Researcher: The target is an iron-containing alcohol dehydrogenase from an uncultured Duncaniella species, possibly just one domain of it. The binder is a 64-residue minibinder.

Target sequence: FQCHMIEHAVGAYTDCNHGQGLAVIHPALYRHYLPEGAPKLARMAREVWGVHDNDDLRAANIGIDLLEDFIQEIGMPTRWSQMGITDEKVLRDSADTCVLTPGCCKKFTRDEIFDILKGQL

Starting binder: MIKKFKDLSLEEQKKRAADVGFRILGLSEDEFKDFLKLQPELEPAMSDEEIEEELKKKDDFADL

What is the site like?

Modeller: It is mostly helical, with hydrophobic target residues such as W49, F70 and I74 and charged ones such as K40, R43 and E47. All structures and binding effects here are computed, not measured.

Researcher: What does D34E/A62S do to the binder?

Modeller: D34 has no steady target contact, and A62 only grazes target F1 and Y30. The variant ranks about the same, so the start remains the parent sequence. E34 brushes target N17 and S62 keeps alanine's faint contacts, so both seem peripheral.

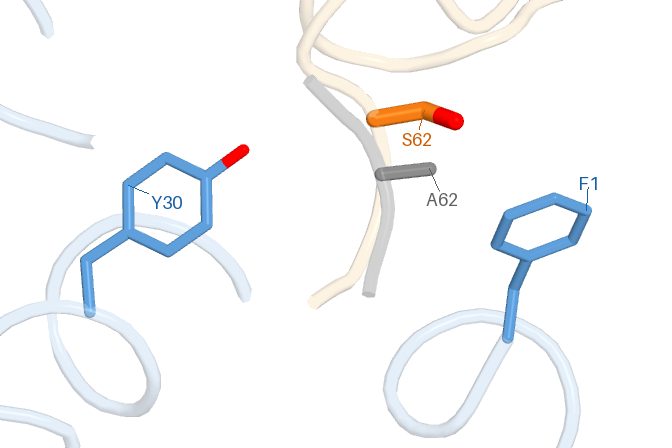
A62S beside target F1 and Y30, with the old side chain gray, the new one orange and target residues blue. Only one of the repeated predictions is pictured each time, with dashes for its possible hydrogen bonds; the discussion ignores those that don't recur across predictions.

Researcher: And I24V/D63Y?

Modeller: I24, in the binder's first helix, packs against target Y30, M44, V48 and L67, while loop residue D63 hydrogen-bonds to the backbone of target F1 and Q2. Predicted binding is essentially unchanged. The shorter valine loses V48 but keeps the rest, which may suffice. Tyrosine gives up the hydrogen bonds and rests on F1.

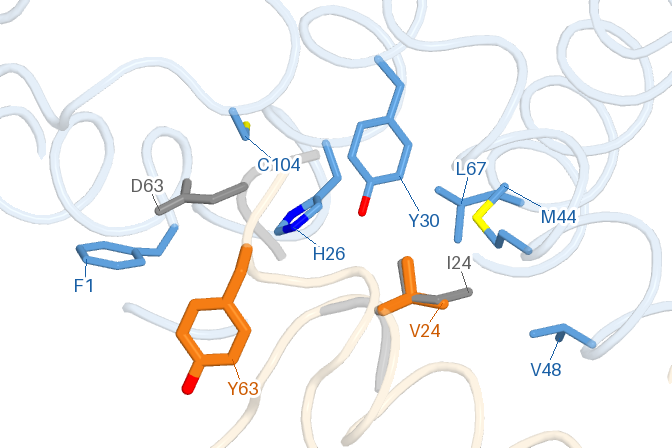
I24V and D63Y with target F1, H26, Y30, M44, V48, L67 and C104.

Researcher: How about F5K/G26Y?

Modeller: Loop residue F5 lies against target F70, E73 and I74, and G26 just reaches target H4. The variant ranks far worse and is dropped. It has no reliable pose to read contacts from. Lysine may suit that largely hydrophobic patch poorly, or tyrosine may not fit where glycine does.

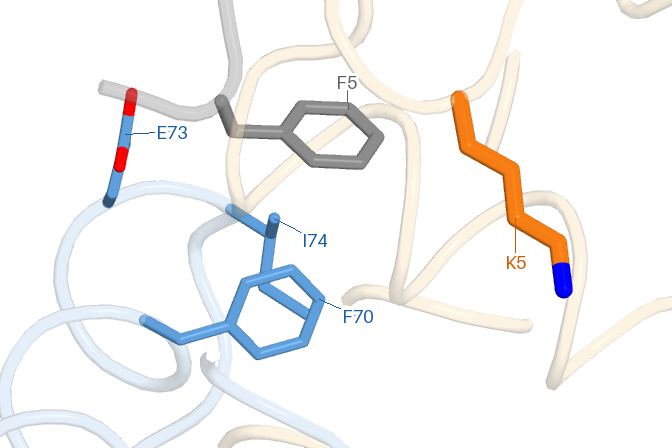
F5K laid onto the parent's pose, with target F70, E73 and I74.

Researcher: What happens with D59S/D60A?

Modeller: In the binder's tail, D59 touches target F1, and D60 forms a salt bridge with target R43 but sits near the like-charged E47. The modelled interaction holds steady, and the parent stays. S59 loses contact and A60 merely skims R43, while binder D63 pairs with target K40. Losing a repulsion and gaining another bridge may offset the missing one.

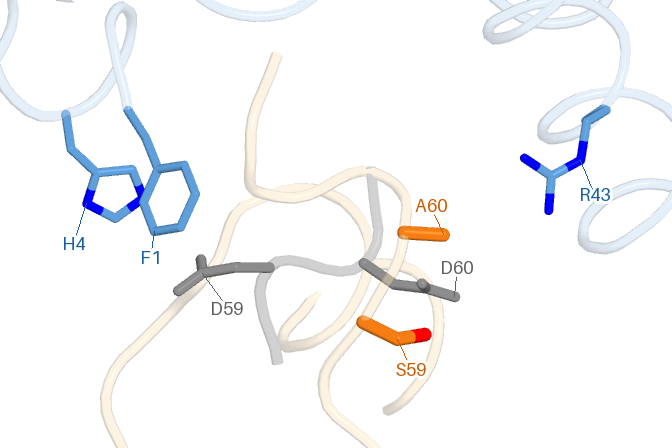
D59S and D60A with target F1, H4 and R43.

Researcher: What about F22I/Q39F?

Modeller: F22 has no lasting target contact, and Q39, just past the second helix, touches target I74. The modelled interface improves, making this the parent sequence. F39 packs against both F70 and I74, and binder L38 also reaches I74, although binder F5 loses it. An aromatic ring plausibly covers this greasy surface better than an amide, but I22, still without target contact, could contribute indirectly.

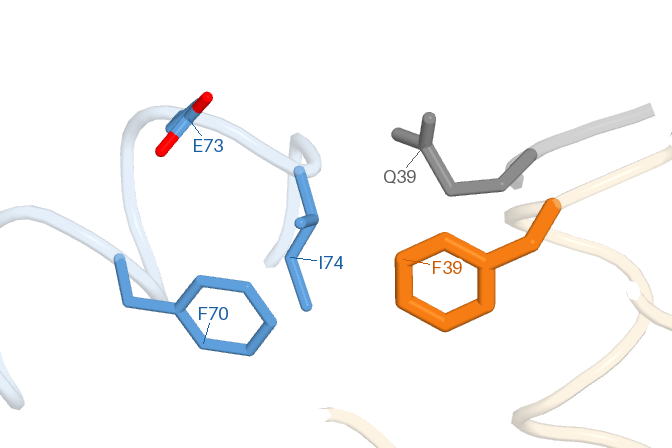
Q39F with target F70, E73 and I74.

Researcher: How does L25F/A62S compare with that?

Modeller: L25 packs against target L22 and H26, and its backbone bonds to target H4. A62 now shares a backbone hydrogen bond with target F1. The ranking hardly moves, so neither substitution is kept. Both bonds persist, and F25 extends to target A23 and I71. There seems to be room for a ring, without an evident reward.

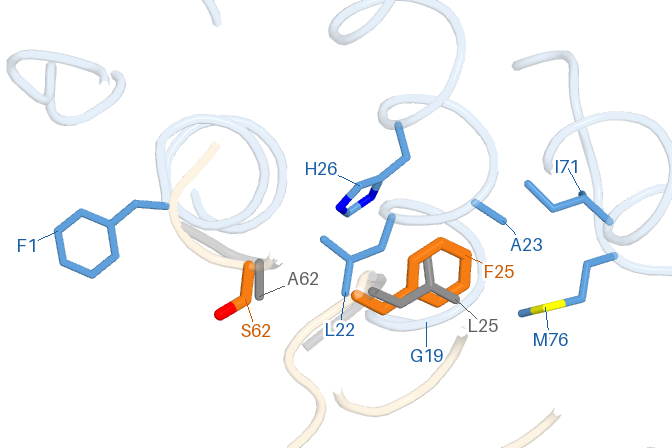
L25F and A62S with target F1, G19, L22, A23, H26, I71 and M76.

Researcher: And F5L/L64A?

Modeller: F5 rests on target F70, with a backbone bond to E73, and terminal L64 nestles among target Y30, Y33, K40 and L41. Predicted binding stays level, and the parent stands. L5 keeps the bond but trades F70 for E73, and A64 loses its hold. Binder I2 gains target W49 and D59 pairs with target R43, which may compensate.

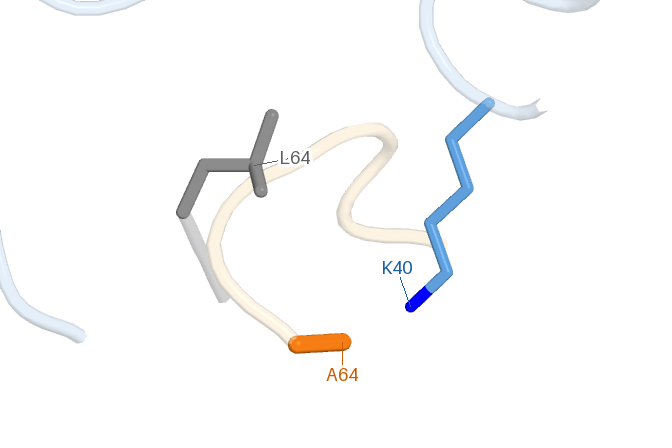
L64A near target K40, with the old binder laid onto the new pose.

Researcher: What comes of D60S/A62S?

Modeller: In this parent, D60 lies near target E47 with no salt bridge of its own, and A62 has its backbone bond to target F1. The modelled interaction gets stronger, and both substitutions carry forward. S60 lightly touches target K40 and R43, S62 grazes target F1, H26 and Y30, and binder D59 pairs with R43. Relief of charge repulsion at 60 is a plausible cause, since A62S brings no gain in its other pairings, though D60S is never tested alone.

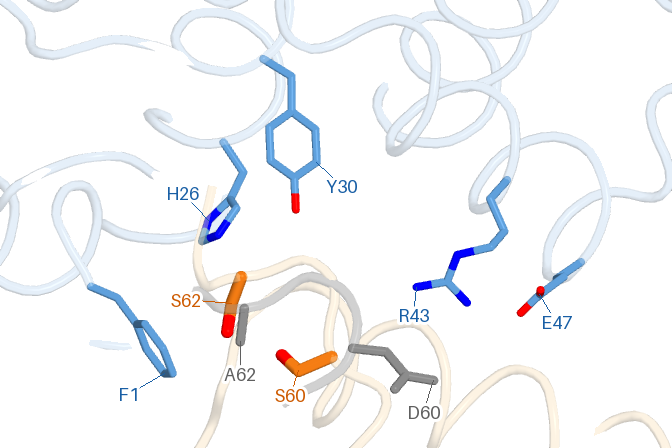
D60S and A62S with target F1, H26, Y30, R43 and E47.

Researcher: What about R16M/R23M/L25I?

Modeller: All are in the first helix. R16 packs against target W49 and F70 and bonds to the V48 backbone, R23 forms a salt bridge with target E47, and L25 lies on target L22 and H26. Predicted binding is much weaker, so the parent stays. M16 keeps the packing without the hydrogen bond, M23 loses contact, and I25 keeps leucine's partners. Binder K15 also loses its bond to the E47 backbone. The missing polar links are likely culprits, though isoleucine may contribute.

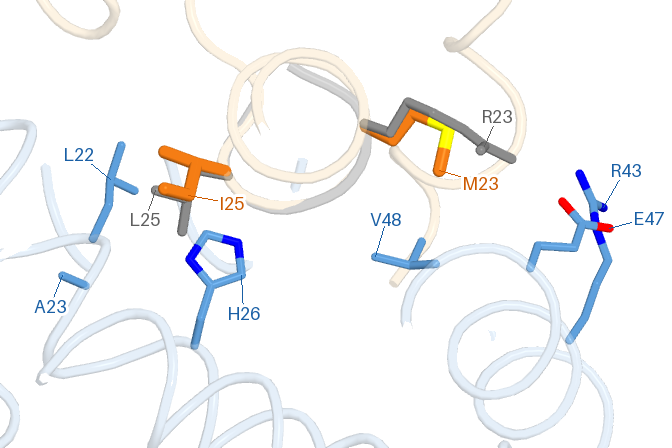
L25I and R23M with target L22, A23, H26, R43, E47 and V48.

Researcher: And I2L/E29F/E52R?

Modeller: I2 touches target W49 and L66, while E29 and E52, in the second and third helices, have no steady target contact. This variant ranks better and becomes the parent sequence. L2 retains only L66, and F29 and R52 form no steady contacts either, so the contacts don't explain the gain.

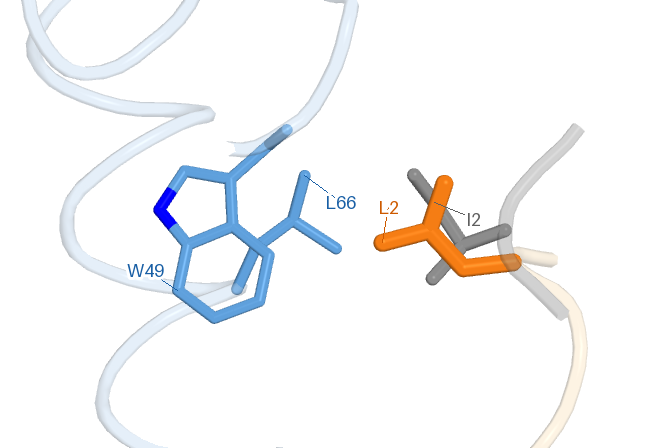
I2L with target W49 and L66.

Researcher: How does L25F/P44K/E54A fare?

Modeller: L25 still sits on target L22 and H26, and neither P44 nor E54 engages the target. The modelled interface is about as good as before, and nothing carries forward. F25 again adds target A23 and I71, while K44 and A54 remain out of contact. A wider footprint apparently need not mean a better fit.

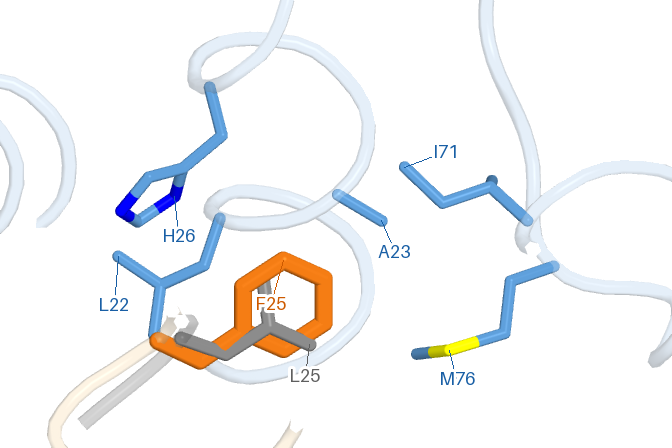
L25F with target L22, A23, H26, I71 and M76.

Researcher: What about L2I/L25F?

Modeller: L2 touches target L66, and L25 has its usual partners. The variant ranks alongside the parent, which is retained. I2 keeps L66 and F25 spreads as before. Restoring isoleucine has no apparent cost, hinting that the earlier gain owes more to E29F or E52R than to I2L.

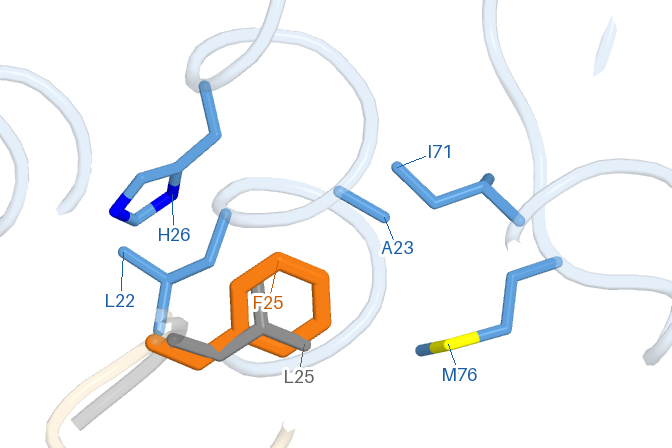
L25F among target L22, A23, H26, I71 and M76.

Researcher: And F5W/L25V?

Modeller: F5 lies on target F70, and L25 on target L22 and H26. The modelled interface deteriorates, so the variant is set aside. W5 keeps F70 and adds packing on E73, and V25 keeps leucine's partners. However, the bonds from binder K15 to target E47 and from binder I24 to target H26 disappear. The bulkier ring or the shorter, branched valine may shift the first helix.

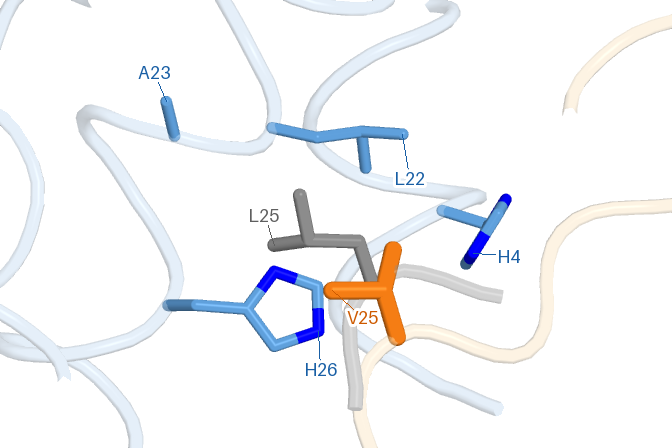
L25V with target H4, L22, A23 and H26.

Researcher: What does R16W/D19I/R23K do?

Modeller: R16 lies on target W49 and F70, D19 touches target V48, and R23 pairs with target E47. The modelled interaction gets far weaker, and the parent is kept. W16 adds V48 and I19 retains it, but K23 makes no steady contact despite its positive charge. Binder V20 loses W49 and I24 loses V48. Tryptophan may crowd the helix, and lysine may lack arginine's reach, but these effects can't be separated.

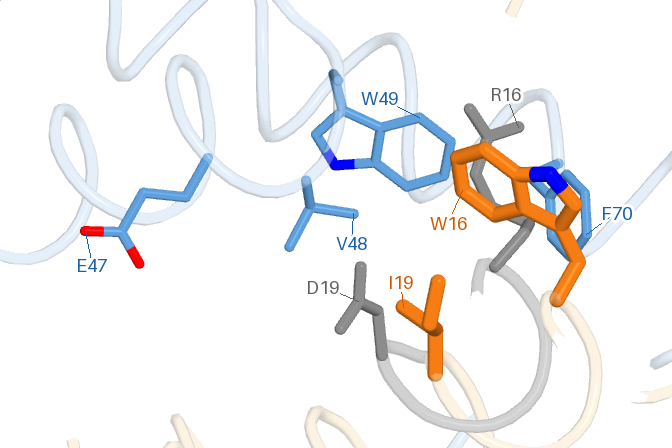
R16W and D19I with target E47, V48, W49 and F70.

Researcher: How about F5H/V20T/D63N?

Modeller: F5 and V20 both pack against target F70, V20 also meets target W49, and D63 forms a salt bridge with target K40. This one ranks much worse and is discarded. H5 loses F70, T20 loses W49, and N63 keeps only a hydrogen bond to K40. Added polarity on the aromatic patch probably hurts, perhaps along with the lost charge pair.

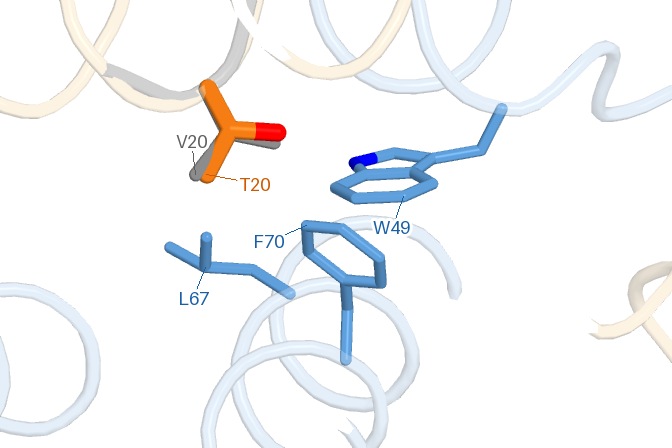
V20T with target W49, L67 and F70.

Researcher: And L2Q/F61M?

Modeller: L2 touches target L66. F61 packs against target K40, R43 and M44, with a backbone bond to Y30. Predicted binding shows no clear change, so the parent remains. Q2 keeps L66 and bonds to the target's W49 backbone, while M61 retains just K40 and M44. Both positions may be tolerant, or a gain may balance a loss.

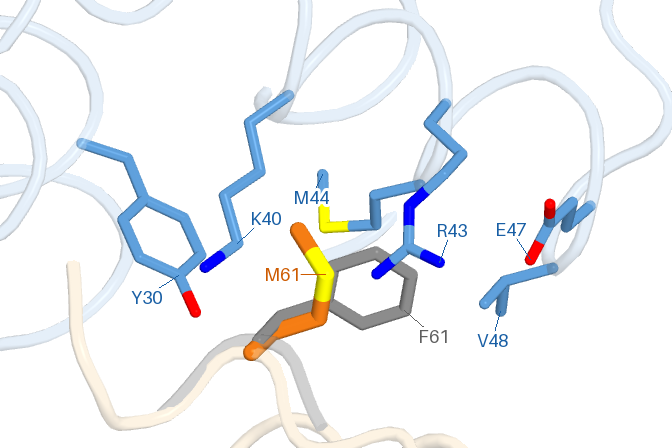
F61M with target Y30, K40, R43, M44, E47 and V48.

Researcher: Which design comes out best overall?

Modeller: The one combining F22I/Q39F, D60S/A62S and I2L/E29F/E52R. It ranks far better than the start and has a confidently predicted interface.

Final binder: MLKKFKDLSLEEQKKRAADVGIRILGLSFDEFKDFLKLFPELEPAMSDEEIREELKKKDSFSDL

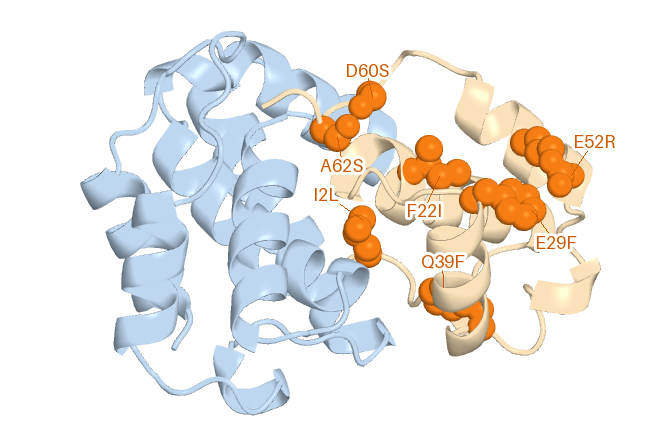
The final complex, with the target pale blue, the binder pale orange and side chains that differ from the start as orange spheres.

Researcher: So what does this target want from a binder?

Modeller: The predictions favor hydrophobic cover for target W49, F70, I74 and M76, supplied by binder F5, V20, F35, L38 and F39. Binder I24, or valine, fits against target Y30, M44 and L67, and leucine or phenylalanine suits 25, against target L22 and H26. They also favor keeping binder R16 on target W49 and F70, and R23 paired with target E47. In the tail, they favor a small neutral residue at 60, with D59 and D63 facing target R43 and K40. Binder positions 2, 61 and 64 look more forgiving.

The changes to avoid are replacing both arginines, putting polar side chains at 5 or 20, and perhaps tryptophan at 5, tyrosine at 26, or valine or isoleucine at 25. Each appears only alongside other substitutions, so its individual cost is uncertain.